# Side-chain recognition at a poly [ADP-ribose] polymerase surface

The target was a poly [ADP-ribose] polymerase from a jawed vertebrate, or possibly one domain of it.

Target sequence: MQYEWAEDDFDLPAGLSRLGHDEPVSGRKYVMYHGTTRQNAEAILTSGFRQSADGMLGRGVYLSRDLKKASCYPIGHPESDRAVIKVSVDVGKVIAINRQNHPYQKTWHDLGYDTAWVPPNCGMVRSGLEEDCVWDPDRIQIINIINPRPAHAYGYK

The site consisted largely of loops, among them target residues R50–M56, Y73–P78 and V125–E130, with strands and short stretches of helix alongside. The binder was a helical miniprotein of 67 residues.

Starting sequence: MSKKIDYKKFLKFILKYPEVSDSLKGLVKELLKIKDKKAFLDAYFEEGQGYAFELEDAYEDYEEAEQ

Co-folded model of the target and the binder:
């Protein structure tokens, strides 16, 4: 069975913007997404986001800029049991980390940055994955949860 | 039907996968010590969020090897 991931097209609240693949403007608020299991999404609604202790950009909360990419996570988890959390992020001071072994790849927060961004197709990883990592979970406000819905049409892979 | 992954088998594959960072291999070693299934899955999903790119690449190779 195929699934689709759709969000309502209501206008965004004042002061909240969508990002394309551009560098976030420091101090602004942006829509982002977090893909996880349905169970973990419920836990996040109850208790808030928690930092991952480590990762490609070190400690923080890892977020995607678009719904489609977020819906692919967690890797290998059944799509019917995934959920995407739509959030508002106060990005604070932003740094671009555009290659492996960048001097600040995991230490950017110690240097005063609030969000680290890996631009798409910048050579950091073979897949070209774009990612944002936000240090402080308090910068993240939950807007809603998006659940997968069975698709009515077929004919592709 | 959705395909169900054997997470412990996949994680053991990652330990032998040369393209994965030392930090992810370290995490995997700690995860494999967790015997309680719920605790293991909770830790995998929570701590794995920062490794999406590595997990995606490794999973593609893992699935190919399982054919």
């Amino acid at each position: 069975m195929q699934y689709e991931w759709a969000e309502d097209d209501f206008d965004l609240p004042a002061g909240l913007s969508r990002l394309g693949h551009d560098e976030p403007v420091s101090g602004r608020k942006y829509v982002m997404y977090h893909g996880t299991t349905r169970q973990n999404a419920e836990a996040i609604l109850t208790s808030g986001f928690r930092q991952s202790a480590d990762g490609m950009l070190g400690r923080g909360v890892y977020l995607s800029r678009d719904l489609k990419k977020a819906s692919c996570y967690p890797i290998g988890h059944p799509e019917s049991d995934r959920a995407v959390i739509k959030v508002s992020v106060d990005v604070g001071k932003v740094i671009a980390i555009n290659r492996q072994n960048h001097p600040y790849q995991k230490t950017w927060h110690d240097l005063g940055y609030d969000t680290a961004w890996v631009p798409p197709n910048c050579g950091m990883v073979r897949s070209g994955l774009e990612e944002d990592c936000v240090w402080d979970p308090d910068r993240i406000q939950i807007i809603n949860i998006i659940n997968p819905r069975p698709a009515h049409a077929y004919g592709y892979k | 039907m959705s395909k169900k992954i054997d997470y412990k088998k996949f994680l053991k594959f990652i330990l032998k996968y040369p393209e994965v960072s030392d930090s992810l291999k370290g995490l995997v070693k700690e995860l494999l010590k967790i015997k309680d299934k719920k605790a293991f899955l909770d830790a995998y999903f929570e701590e794995g969020q920062g490794y999406a790119f590595e997990l995606e690449d490794a999973y593609e190779d893992y699935e190919e090897a399982e054919q």

Every structure and binding outcome here came from computation, and nothing was measured. Each mutant was built on the running best, initially the starting design, and compared with it.

## G50→A/Y51→Q/Y59→F

Predicted affinity was lower for G50→A/Y51→Q/Y59→F. The binder's loop residue G50 had made a backbone hydrogen bond to target M56, while Y51 lay against target D54 and G55, and Y59 against I75 and G76. The mutant could not be placed reliably, leaving the cause unresolved.

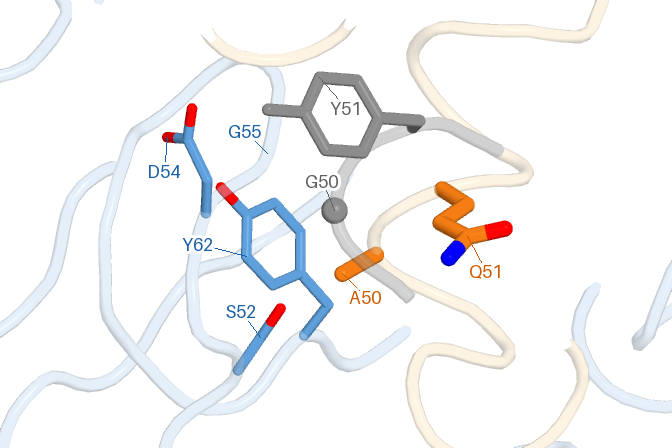
G50→A and Y51→Q near target S52, D54, G55 and Y62, with old side chains gray, new ones orange and target residues blue. Throughout, dashed lines are the polar contacts of just the one model drawn; the text goes by what most predictions agree on, which may be fewer bonds.

## Q49→F/F53→Y

With Q49→F/F53→Y, the modelled interface deteriorated, and no dependable pose emerged. Binder Q49, in helix 3, had hydrogen-bonded to the backbone of target Y62, which a phenyl ring cannot do. Binder F53, in helix 4, had rested on target M56, V125 and L129, greasy neighbors that may not welcome a hydroxyl.

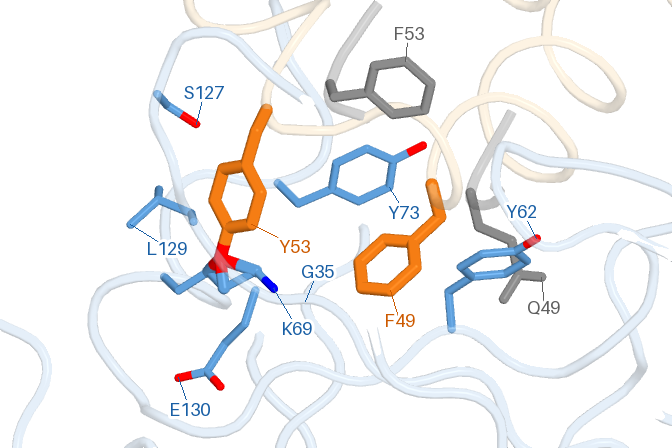
Q49→F and F53→Y with target Y62, K69, Y73 and L129.

## F45→D/A52→S

F45→D/A52→S increased predicted affinity and became the running best. In helix 3, binder D45 gave up the phenylalanine's contact with target T37 but stayed against P74 and H77, adding a hydrogen bond to H77. In helix 4, binder S52 remained on target Y73 and hydrogen-bonded to E131. Both small polar groups found partners, so either may have contributed.

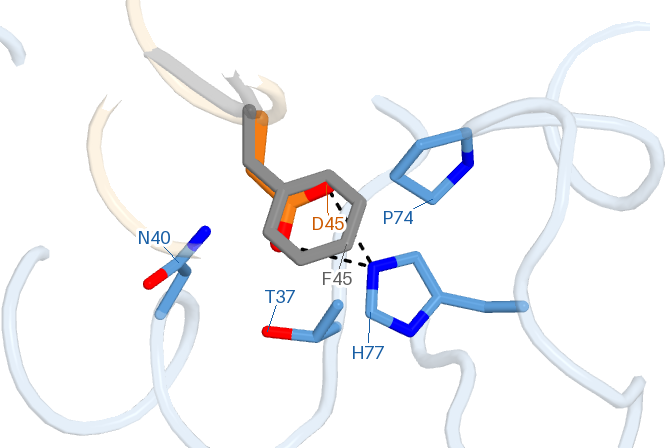
F45→D with target T37, N40, P74 and H77.

## Y51→Q/E56→W

Predicted affinity decreased with Y51→Q/E56→W. Binder Q51 only grazed the target loop that the tyrosine had covered. In helix 4, W56 reached target C72, Y73 and L129 but lacked the glutamate's hydrogen bond to Y73 and its contact with I75. Binder E19 also lost a salt bridge to target R126. The added bulk apparently did not repay these losses.

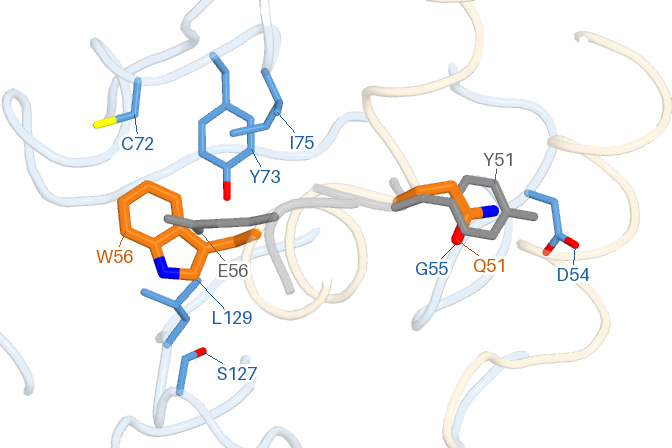
Y51→Q and E56→W with target D54, G55, C72, Y73 and L129.

## Y17→F/E19→M/Q49→L

Y17→F/E19→M/Q49→L had much lower predicted affinity and no credible placement. The binder's loop residues Y17 and E19 had held target R126 by a hydrogen bond and a salt bridge, and Q49 had bonded to the backbone of target Y62. Each mutation removed the polar group involved.

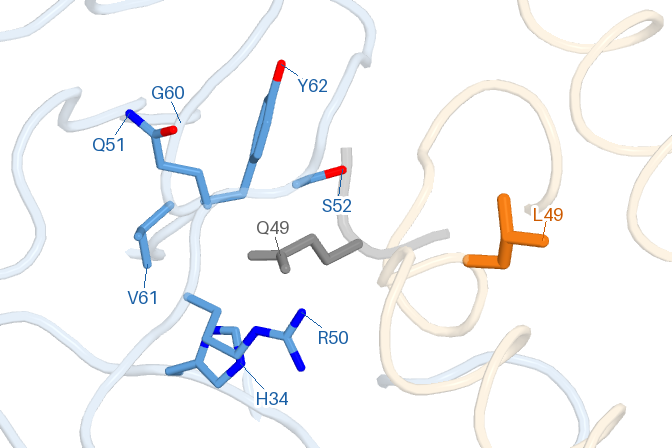
Q49→L laid onto the earlier design's pose, near target H34, S52 and Y62.

## K4→E/D45→N/E47→F

Predicted affinity was essentially unchanged by K4→E/D45→N/E47→F, and the running best stood. Binder E4 still touched target P78, and N45 kept the hydrogen bond to H77, suggesting that position 45 did not require a charge. F47 lost the glutamate's bonds to target S52 and A53, perhaps offset by new contacts such as binder F10 on target I75.

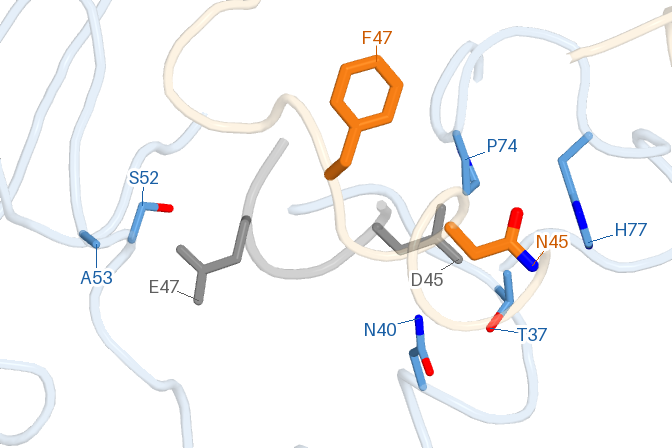
D45→N and E47→F with target T37, S52, A53 and H77.

## K4→I/Y7→R/G50→D

The modelled interface deteriorated sharply with K4→I/Y7→R/G50→D, and the binder's position became uncertain. Binder K4 had touched target P78, and Y7, in helix 1, had hydrogen-bonded to the backbone of G76. A side chain at 50 may have crowded the backbone pairing with target M56, though this was not tested alone.

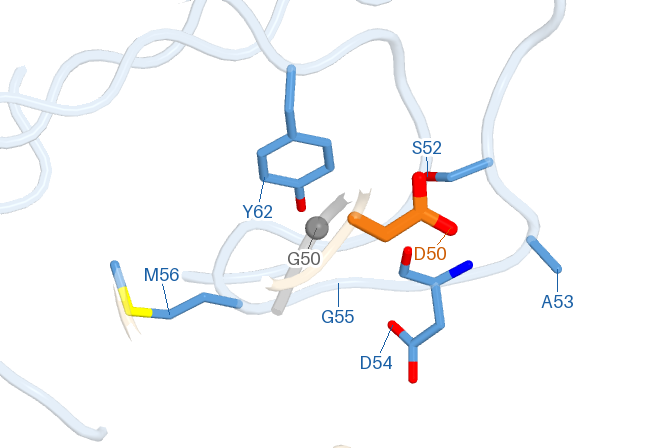
G50→D with target S52, D54, G55 and M56.

## D45→P/E46→A

For D45→P/E46→A, predicted affinity was far lower, with no trustworthy pose. Binder D45 had bonded to target H77, and E46 had formed a salt bridge with R50. Neither replacement could supply those interactions, and proline may also have distorted helix 3.

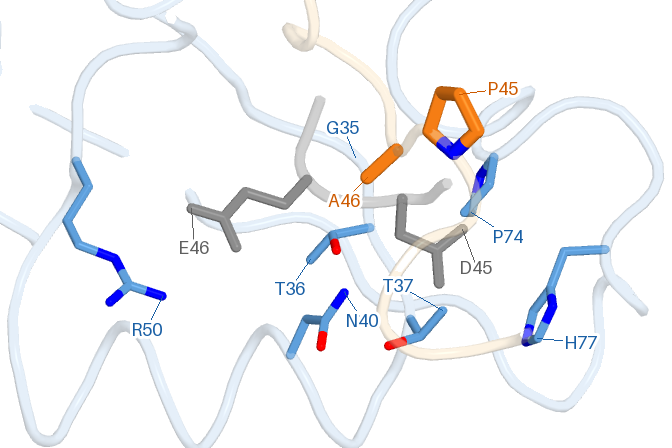
D45→P and E46→A with target T37, R50, P74 and H77.

## E46→D/Y51→Q/E56→L

E46→D/Y51→Q/E56→L decreased predicted affinity. Binder D46 preserved the salt bridge to target R50, but Q51 kept G55 while losing D54. L56 lay against target Y73 and I75 without the former hydrogen bond, and binder D57 lost its salt bridge to R126. Glutamine again seemed a poor substitute for the broad ring at 51.

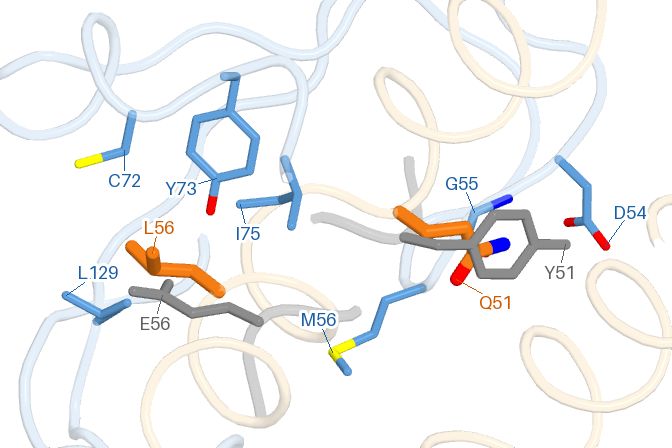
Y51→Q and E56→L with target D54, G55, Y73 and I75.

## M1→Q/Q49→I

Predicted affinity decreased steeply with M1→Q/Q49→I, which could not be docked with any certainty. Binder M1 had touched target P78 from the chain's end. Losing the Q49 amide, which bonded to the target's backbone, seemed the likelier cause.

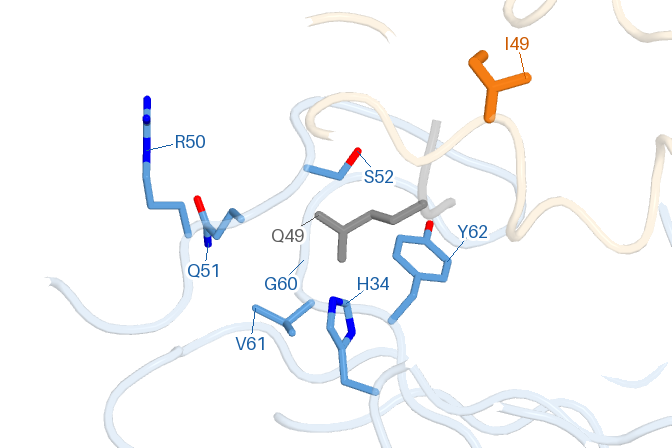
Q49→I laid onto the earlier design's pose, near target H34, R50 and Y62.

## E47→Y/Q49→I

E47→Y/Q49→I gave much lower predicted affinity and an unresolved pose. Binder E47 had bonded to target S52 and A53, next to the Q49 contact with Y62. Since an aromatic residue at 47 had been tolerated in another mutant, suspicion fell mainly on isoleucine at 49.

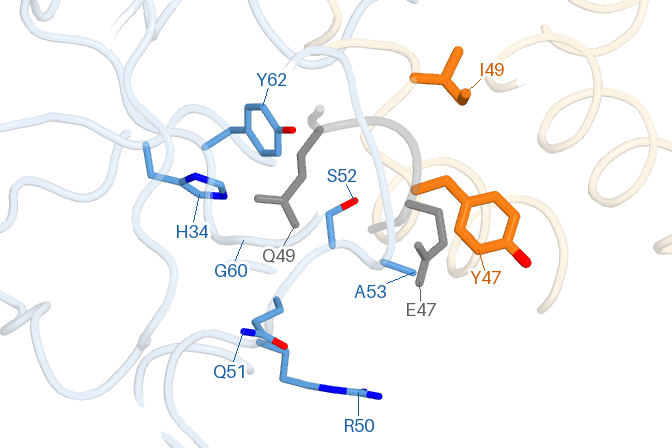
E47→Y and Q49→I laid onto the earlier design's pose, near target S52, A53 and Y62.

## E47→S/F53→Y

The modelled interface deteriorated with E47→S/F53→Y. Binder S47 merely brushed target S52. Whereas F53 had nestled among target M56, K69, V125, L129 and E131, Y53 retained only L129, and binder D57 lost its salt bridge to R126. The hydroxyl may have kept the ring from seating fully.

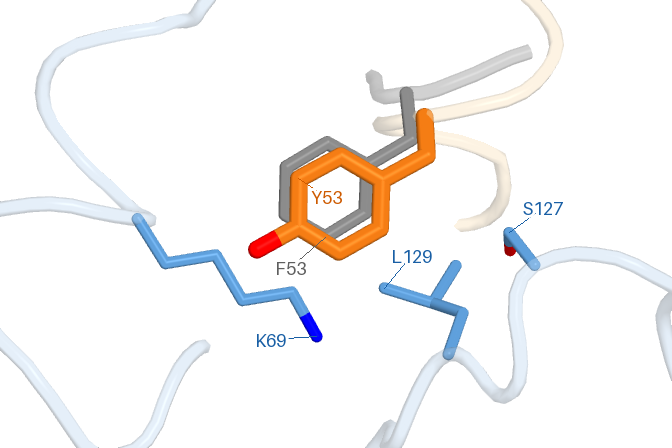
F53→Y, with the old binder laid onto the new pose, near target K69, S127 and L129.

## Q49→I/F53→Y

With Q49→I/F53→Y, predicted affinity was far lower and no reliable complex emerged. The mutant removed the amide that bonded to target Y62 and added a hydroxyl beside target M56, V125 and L129. Both changes were already suspect, and their effects could not be separated.

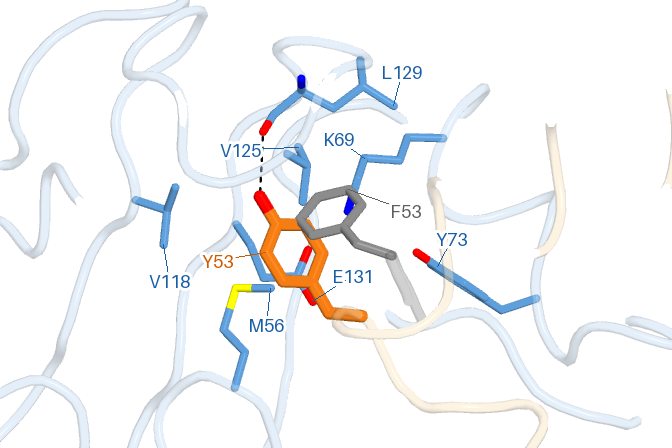
F53→Y with target M56, V118, V125 and L129.

## Y7→V/Q49→V

Y7→V/Q49→V lowered predicted affinity and left the binding geometry in doubt. Binder Y7 and Q49 had hydrogen-bonded to the backbone at target G76 and Y62, respectively. Valine, short and nonpolar, could reproduce neither side-chain bond.

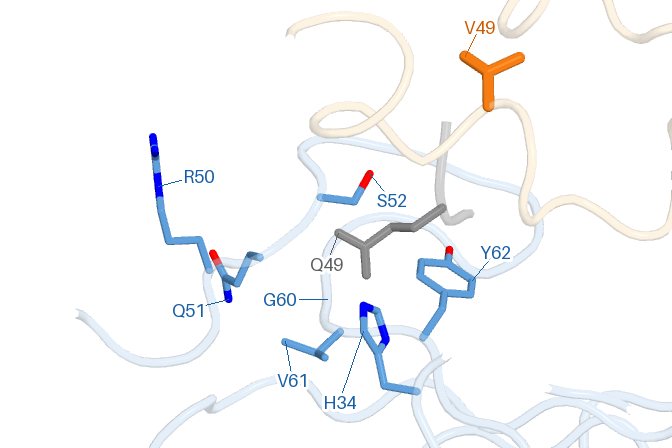
Q49→V laid onto the earlier design's pose, near target H34, S52 and Y62.

## S2→N/K4→L

Predicted affinity increased greatly with S2→N/K4→L, which became the running best. Binder S2 had grazed target P78 and K4 had rested on it, yet neither new residue made a lasting contact. Elsewhere, binder Y7 settled against target H77, the Y44 backbone bonded to Y73, and D45 switched its hydrogen bond from H77 to T36, while I5 and Y7 lost bonds to G76. The binder may have reseated, but the contacts did not explain the size of the gain.

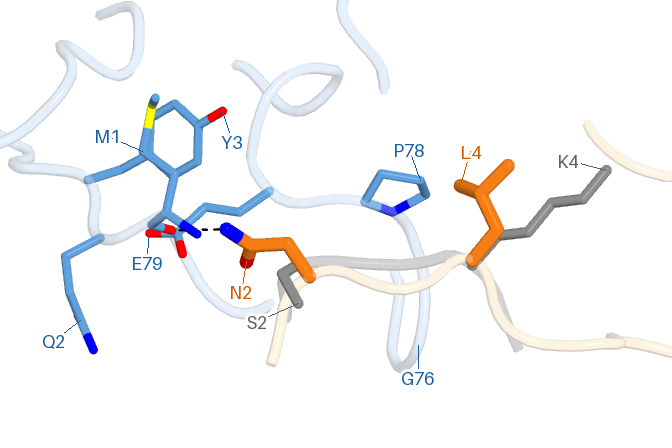
S2→N and K4→L near target G76, P78 and E79.

## V20→A/F53→L/E56→M

The modelled interface improved with V20→A/F53→L/E56→M, making it the running best. Binder position 20 had no stable target contact before or after. L53 kept target M56, V125, L129 and E131, gave up K69, and added V118 and E130. Binder E56 had by then only skimmed target I75, whereas methionine lay against K69, I75 and L129. Binder D57 gained bonds to the backbone of target R126 and S127, though some hydrogen bonds elsewhere were lost. The flexible nonpolar pair probably fitted this patch more closely, but neither mutation was isolated.

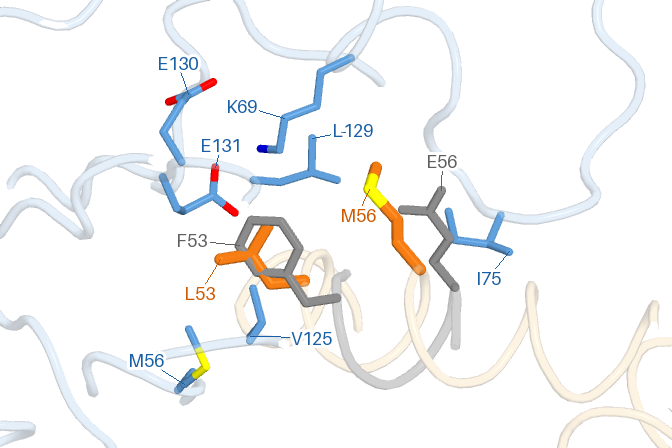
F53→L and E56→M with target M56, K69, I75, V125 and L129.

## The resulting design

The overall best carried S2→N/K4→L/V20→A/F45→D/A52→S/F53→L/E56→M. Its predicted affinity was much higher than that of the starting design, and its interface was modelled with confidence.

Final sequence: MNKLIDYKKFLKFILKYPEASDSLKGLVKELLKIKDKKAFLDAYDEEGQGYSLELMDAYEDYEEAEQ

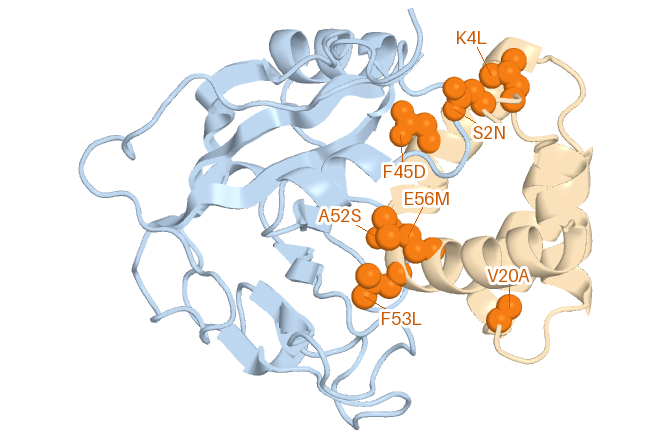
The whole final complex, with the target pale blue, the binder pale orange and side chains that differ from the start as orange spheres.

## What the target wants from a binder

The predictions favored a polar face on the binder's helix 3: a small hydrogen-bonding residue at 45 for target T36 and T37, an acid at 46 for R50, and glutamine at 49, which finally engaged H34, Y73 and the backbone of G35. In the following loop, they favored G50 for backbone pairing with target M56 and tyrosine at 51 over D54 and G55.

On helix 4, the favored pattern was serine at 52 for target E131, leucine at 53 and methionine at 56 around target L129, and acids at 57 and 61 toward R126. Binder Y7 against target H77, with F10, Y44 and Y59 on I75, completed the interface. Asparagine at 2 and leucine at 4 were favored together, for reasons that remained unclear.

The predictions weighed most consistently against nonpolar residues at 49, and also against side chains at 50, glutamine at 51, tyrosine at 53 and proline at 45 paired with loss of the acid at 46. Because mutations always came in groups, each of these preferences remained an inference.